# Designing a nanobody against a bacterial nucleotidyl transferase domain

The target is a bacterial polymerase nucleotidyl transferase domain-containing protein, and the sequence used here may be just one domain of it. The site centres on its last strand and C-terminal tail, along with neighbouring strands and helices.

Target sequence: MVNFADIQKVARRLGDAAQAESVILFGSYARGNSTQNSDVDFLVIAPSKLPRFKRSRELYQLFKPYFFGMDILVYTPEEVKQDSSNPLSFVASIIKEGKVVYAQGI

Starting nanobody (VHH): QLQLVESGGGLVQAGGSMRLSCAASGSSSNNVAGWHRQAPGKQRELVAAIFDEGTRYDDSVKGRFTISRDNTKNTVYLQMNSLKVEDTAVYYCARITLEGGLLERYWGQGTQVTVSS

The predicted pose of the binder on its target:
């Protein structure tokens, strides 16, 4: 199982590379019910001029080959604010259950 | 709204110890907090941070400083041992909350730490 020190190390690299406002751990690792086969799920909240489906590609390259399985989603702060206004949205569920693992300037 | 009050600063001789406290008042559910410092003429820098499941330290303070918290008192601490003159700075407590899906940052007013040789 991936330990939290490695998760924080990856979150730091993601946050720095994306110039992120924050990185949020979600999914089974955030809930504390991960297994040996679980990927580590990251939401990166960062400015971007790219379409959403293109944003994570360069971030995945930082970890090639991967240290562990990871899923990287990149949303802009504006998208997070808009989507979070609907408490049933996917983003709202991530914010609700997630743990902050990187914040710009902290 | 979250309001932060730092305490515990003052004058101490090099090699000494000091503990800073940061009490939060107001409603908050966040568990991310940190200490920053700003020496005269320098930019503010992160000293230590505490997350739900871990801590982070600047390399210059590792092994000497310890961040901790008491959630029952909504208070975060910075224990500073083996203090050096270069640790002299205004120390600021920071808290981060999730508000409407976005991070909001709150800062204390700062407490002066002066280390004399």
């Amino acid at each position: 199982m991936v330990n939290f020190a490695d998760i924080q190390k990856v979150a730091r690299r993601l946050g720095d590379a994306a110039q992120a406002e924050s990185v949020i751990l979600f999914g089974s690792y955030a809930r504390g019910n991960s297994t040996q086969n679980s990927d580590v799920d990251f939401l990166v909240i960062a400015p971007s001029k790219l379409p959403r489906f293109k944003r994570s590609r360069e971030l995945y390259q930082l970890f090639k080959p991967y240290f562990f399985g990871m899923d990287i989603l990149v949303y802009t702060p504006e998208e997070v604010k808009q989507d979070s206004s609907n408490p049933l949205s996917f983003v709202a569920s991530i914010i609700k259950e997630g743990k902050v693992v990187y914040a710009q300037g902290i | 709204q979250l309001q932060l009050v730092e305490s515990g600063g003052g004058l101490v001789q090099a090699g000494g110890s000091m503990r800073l406290s940061c009490a939060a008042s107001g409603s908050s559910s966040n568990n991310v907090a940190g200490w920053h410092r700003q020496a005269p003429g320098k930019q503010r820098e992160l000293v230590a941070a505490i997350f739900d499941e871990g801590t982070r330290y600047d390399d210059s303070v590792k092994g000497r400083f310890t961040i901790s918290r008491d959630n029952t008192k909504n208070t975060v601490y910075l224990q500073m041992n083996s203090l050096k003159v270069e640790d002299t700075a205004v120390y600021y407590c920071a808290r981060i909350t999730l508000e409407g899906g976005l991070l909001e940052r709150y800062w204390g007013q700062g407490t002066q730490v002066t280390v004399s040789s």

All structures and binding outcomes here are computed predictions, and none comes from an assay. Residues are numbered sequentially along each chain, without an antibody numbering scheme. Each mutant is made from, and compared with, the parent sequence, meaning the best design up to that point.

## G100S

Q: Binder Gly100, in CDR3, only grazes target Lys81 and Ser84. What happens when G100S gives it a small polar side chain?

A: The score is about level, and the parent sequence stays. Ser100 finds no lasting partner on the target, although binder Phe51 picks up a contact with target Tyr102.

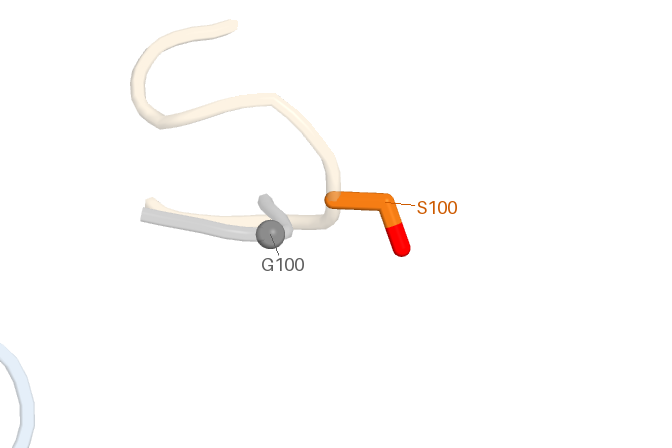
Close-up of G100S, with the old side chain gray and the new one orange; target residues, blue in these close-ups, are too distant to be drawn here. These views use one predicted model apiece and draw its polar contacts as dashes; the discussion ignores those that don't recur across predictions.

## R105G

Q: Binder Arg105, in CDR3, hydrogen-bonds to the backbone of target Gln104. How does R105G, which removes the side chain, fare?

A: Predicted affinity falls sharply, and the change is dropped. The mutant cannot be placed reliably on the target. The arginine may help hold the target's tail, though glycine could also loosen the binder's loop.

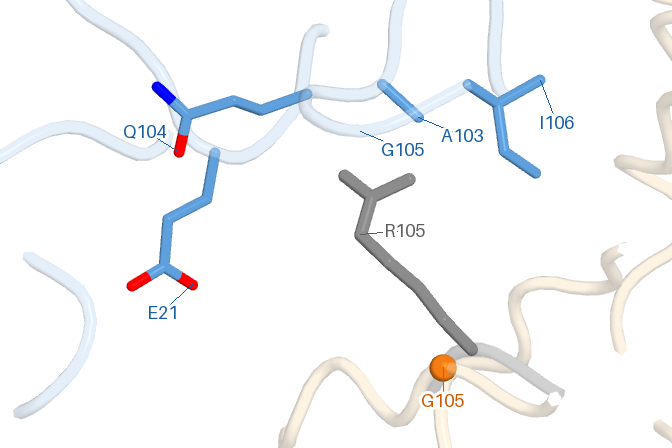
R105G beside target Glu21, Ala103, Gln104, Gly105 and Ile106.

## D52S

Q: In CDR2, binder Asp52 rests against target Lys99. What follows from the shorter, uncharged side chain of D52S?

A: The calculation has no real preference, so Asp52 remains. Serine only brushes the lysine, which suggests that a negative charge here contributes little.

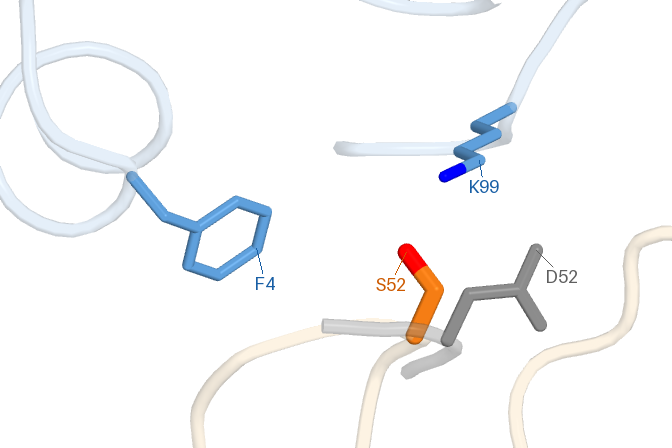
D52S with target Phe4 and Lys99.

## F51I

Q: Binder Phe51, also in CDR2, lies against target Val101. What does F51I, trading the ring for a branched chain, do?

A: This mutant is inferior by the score and is set aside. Its modelled placement is too uncertain for contacts to be read. Hydrophobicity alone seems insufficient, and the ring's size or flat shape may matter against the target's strand.

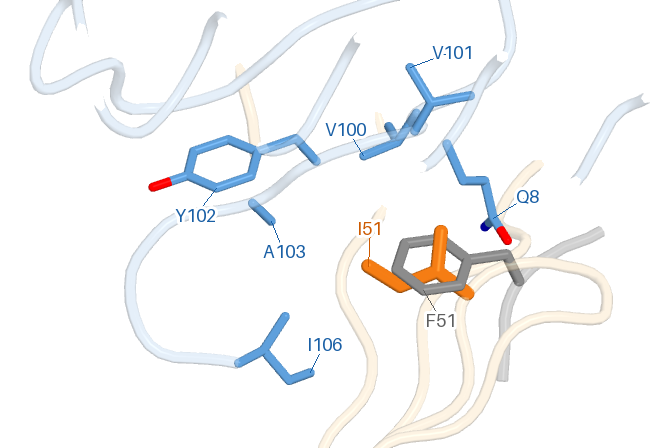
F51I among target Gln8, Val100, Val101, Tyr102, Ala103 and Ile106.

## G100L

Q: Binder Gly100 sits just within reach of target Lys81 and Ser84. How does G100L, adding a bulky hydrophobic group, compare?

A: Predicted affinity is essentially unchanged, and glycine stays. Leu100 hydrogen-bonds to target Ser84 through backbone. Since serine also made little difference, this position appears tolerant.

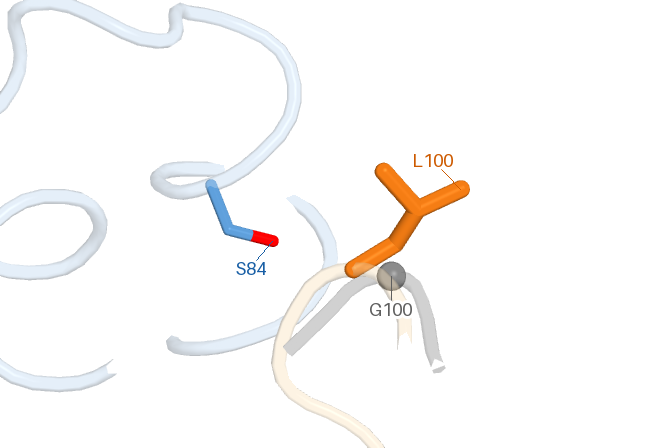
G100L next to target Ser84.

## L98Y

Q: Binder Leu98, in CDR3, nestles against target Ile95 and Val100. What is the effect of L98Y, which brings a ring and a hydroxyl?

A: The modelled interface improves, and L98Y enters the parent sequence. Tyr98 hydrogen-bonds to target Glu21 and Ser22 while contacting Ser22, Ile45 and Ile95. Elsewhere, binder Ala49 meets target Ile106, binder Phe51 meets target Tyr102, and binder Asp52 pairs its backbone with that of target Val100. Tyrosine probably suits this patch because its ring covers nonpolar residues while its tip reaches polar ones.

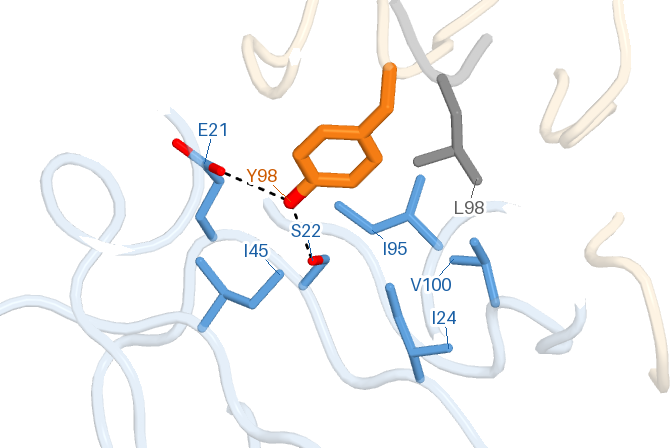
L98Y with target Glu21, Ser22, Ile24, Ile45, Ile95 and Val100.

## A94Y

Q: At the base of CDR3, binder Ala94 makes only glancing contact with target Ile106. What comes of enlarging it with A94Y?

A: The two designs score about alike, so alanine is retained. Tyr94 does press against target Ile106, but binder Val32 and Ala49 lose touch with that residue, and the backbone pairing of binder Asp52 with target Val100 disappears. The gain and losses may cancel.

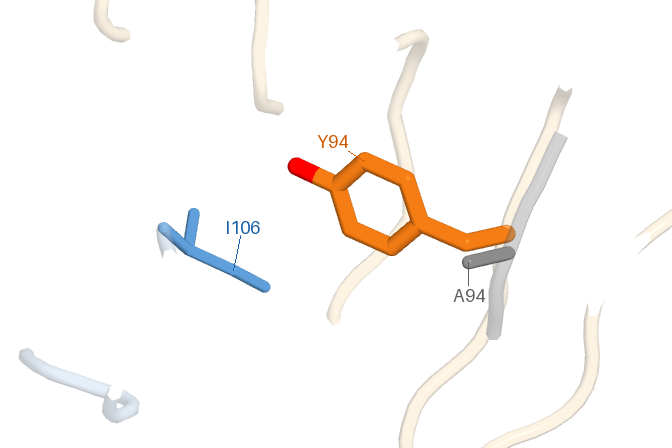
A94Y beside target Ile106.

## R105E

Q: In the current parent sequence, binder Arg105 merely skims target Gln104, Gly105 and Ile106. What happens when R105E reverses its charge?

A: The mutant is strongly disfavored by the calculation and is discarded. As with glycine, no dependable binding arrangement emerges. Arginine seems to matter more than its light contacts imply, perhaps through attraction to target Glu21 or the C-terminal carboxylate.

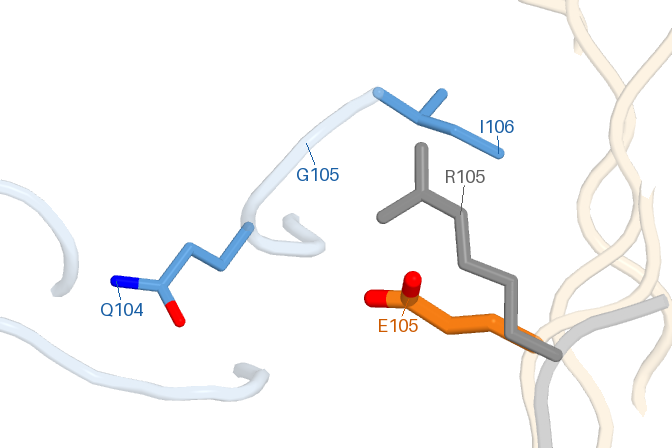
R105E near target Gln104, Gly105 and Ile106.

## Y98S

Q: Binder Tyr98 hydrogen-bonds to target Glu21 and Ser22 and leans on Ile45 and Ile95. How does Y98S, a hydroxyl without the ring, perform?

A: It is expected to be a weaker binder, so tyrosine stays. Ser98 keeps only the contact with target Ile95. Binder Asp52 loses its hydrogen bonds to target Val100, and new contacts with target Ser84 and Gly105 apparently do not compensate. Serine is probably too short to bridge the patch.

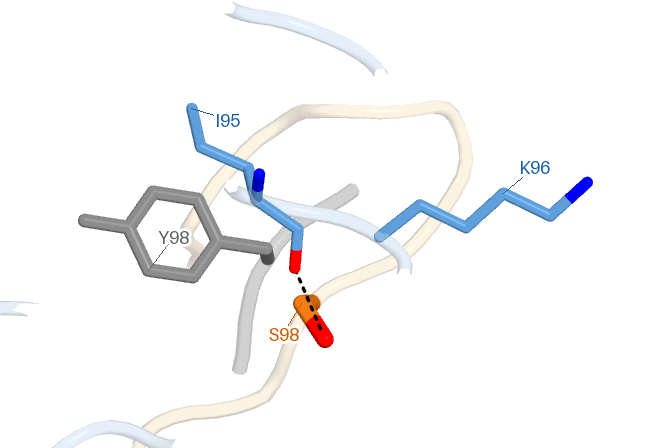
Y98S with target Ile95 and Lys96, the old binder laid onto the new pose.

## D52P

Q: Binder Asp52 now touches target Lys99 and hydrogen-bonds to the backbone of target Val100. What does D52P, introducing a proline ring, do?

A: Predicted affinity rises, and the change is carried forward. Pro52 still lies against target Lys99 but makes none of those hydrogen bonds, so the contacts do not explain the gain. One possibility is that proline holds CDR2 in a shape suited to the site.

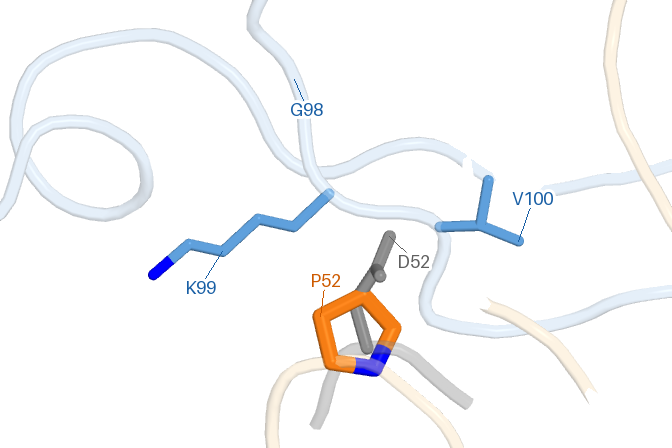
D52P alongside target Gly98, Lys99 and Val100.

## P52V

Q: Binder Pro52 sits against target Lys99. How does P52V, with a nonpolar side chain of similar size, compare?

A: The calculation disfavors valine, and proline is kept. Val52 touches the same lysine, which hints that proline's advantage lies in its constrained backbone.

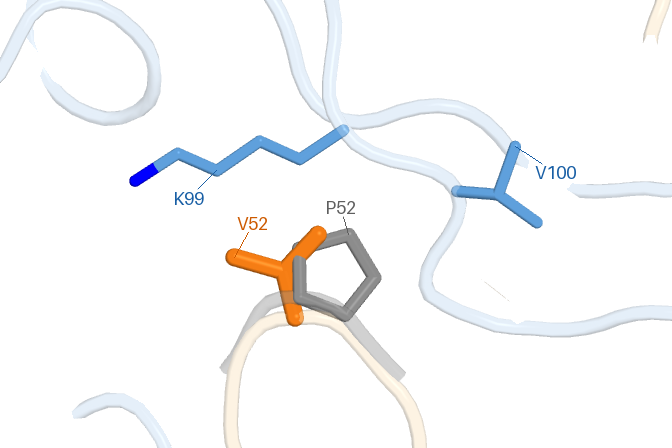
P52V with target Lys99 and Val100.

## P52R

Q: With binder Pro52 still resting on target Lys99, what results from the long, positive side chain of P52R?

A: The modelled interface deteriorates badly, and the mutant is rejected. Arg52 holds no consistent contact with the target, although binder Ile96 gains one with target Ala103. Repulsion from the lysine may add to the cost of losing proline.

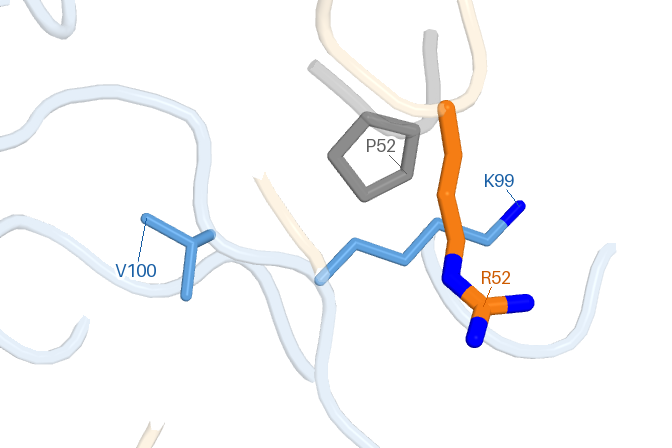
P52R near target Lys99 and Val100.

## L103H

Q: Binder Leu103, in CDR3, lies against target Glu21. What happens when L103H puts a polar ring there?

A: This mutant is far inferior by the score, so leucine remains. His103 still touches target Glu21, but binder Tyr98 loses its hydrogen bond to that residue. Leucine may support the loop's shape, as that lost bond alone is unlikely to explain so large a drop.

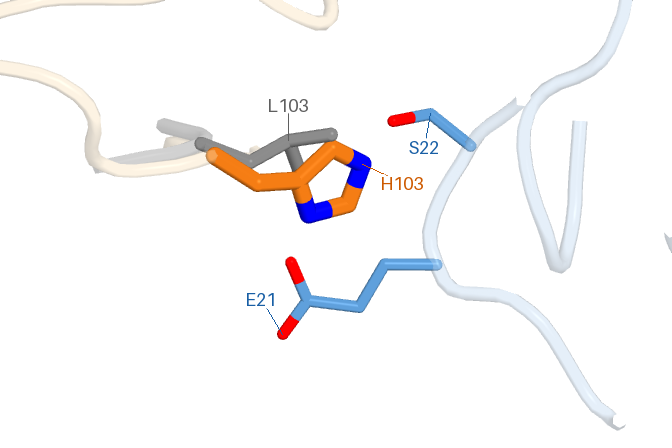
L103H beside target Glu21 and Ser22.

## T97V

Q: Binder Thr97, in CDR3, has no persistent contact with the target. What is the effect of T97V, which swaps its hydroxyl for a methyl group?

A: The change is favored by the calculation and joins the parent sequence. Val97 does not engage the target either, so contacts offer no explanation. It may stabilize the stretch that presents its binder neighbours, Ile96 and Tyr98.

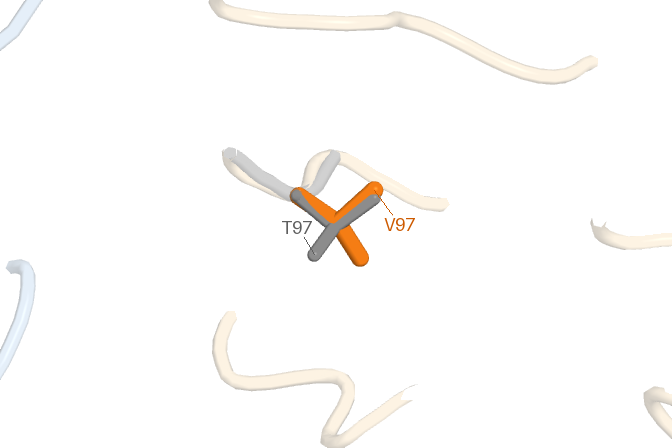
T97V, with no target residue near enough to be drawn.

## E53I

Q: Binder Glu53, in CDR2, touches target Phe4 and forms a salt bridge with target Lys99. How does E53I, replacing the charge with a hydrocarbon, fare?

A: The mutant is expected to be a stronger binder and becomes the parent sequence. Ile53 settles against target Phe4, Ile7, Gln8 and Val101, between the first helix and the last strand. Covering this largely nonpolar patch apparently outweighs losing both the salt bridge and a hydrogen bond from binder His36 to target Gly105.

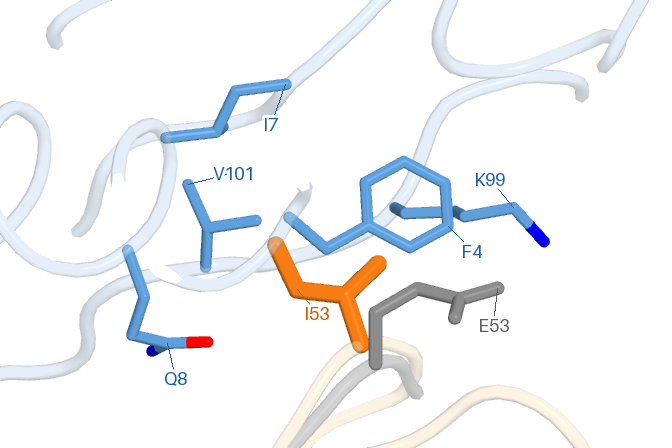
E53I among target Phe4, Ile7, Gln8, Lys99 and Val101.

## Y98G

Q: Binder Tyr98 now contacts target Ile24, Ile45, Ile95 and Val100, besides hydrogen-bonding to Glu21 and Ser22. What follows from Y98G?

A: Predicted affinity falls steeply, and tyrosine is retained. Gly98 has no stable hold on the target, and the nanobody shifts position. Binder Ile53 moves off target Ile7 and onto Lys99, while binder Ile96 and Leu103 lose target Ala103 and Glu21, respectively. This suggests that the tyrosine anchors the wider interface.

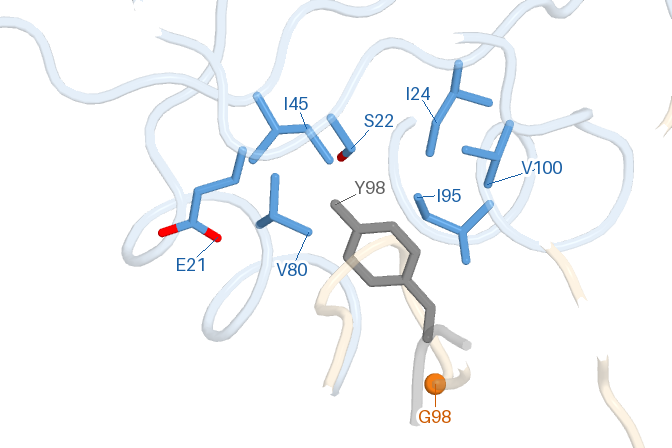
Y98G with target Glu21, Ser22, Ile24, Ile45, Val80, Ile95 and Val100.

## G101A

Q: Binder Gly101, in CDR3, lightly brushes target Val80, Lys81 and Ser84. What does the added methyl group of G101A do?

A: The score hardly moves, and the change is not adopted. Ala101 rests on target Val80, and binder His36 regains its hydrogen bond to target Gly105. However, binder Tyr98 loses its bond to target Glu21 and its packing against Ser22 and Ile45, so the exchange may be roughly even.

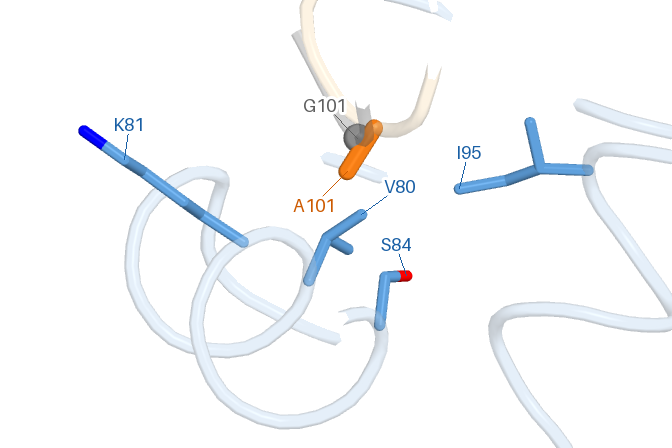
G101A near target Val80, Lys81, Ser84 and Ile95.

## The design with D52P, E53I, T97V and L98Y

The best design overall carries these four changes. It is far superior to the starting nanobody by the score, and its interface is predicted with confidence.

Final sequence: QLQLVESGGGLVQAGGSMRLSCAASGSSSNNVAGWHRQAPGKQRELVAAIFPIGTRYDDSVKGRFTISRDNTKNTVYLQMNSLKVEDTAVYYCARIVYEGGLLERYWGQGTQVTVSS

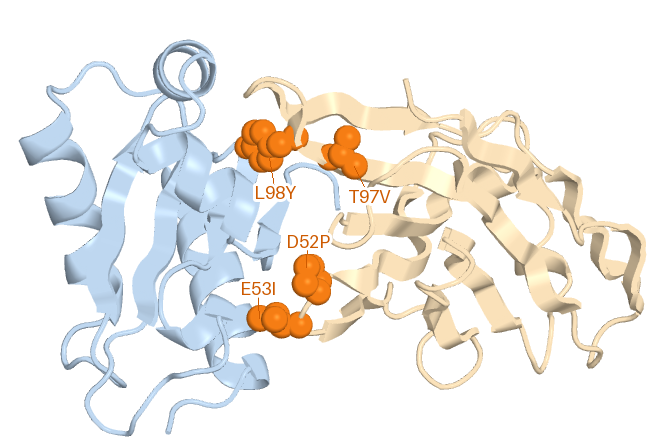
The whole final complex, with the target pale blue, the binder pale orange and the side chains that differ from the start as orange spheres.

## What this target wants from a binder

In CDR3, the predictions favor tyrosine at binder position 98, where it covers target Ile24, Ile45, Ile95 and Val100 and hydrogen-bonds to Glu21 and Ser22. They also prefer valine to threonine at position 97, leucine at 103 against target Glu21, and arginine at 105 by the backbone of target Gln104.

In CDR2, they favor phenylalanine at 51 against target Val101, Tyr102 and Ile106, proline at 52 beside target Lys99, and hydrophobic isoleucine at 53 against the first helix. Binder Val32, His36, Leu46, Arg56 and Ile96 also surround the target's terminal Ile106 in the model, but these positions were never varied.

The calculations argue against shrinking binder residue 98, placing glycine or glutamate at 105, putting histidine at 103 or isoleucine at 51, and replacing Pro52 with valine or, especially, arginine. The larger side chains tried at 94, 100 and 101 bring no predicted benefit, so a new contact is best judged together with whatever it displaces.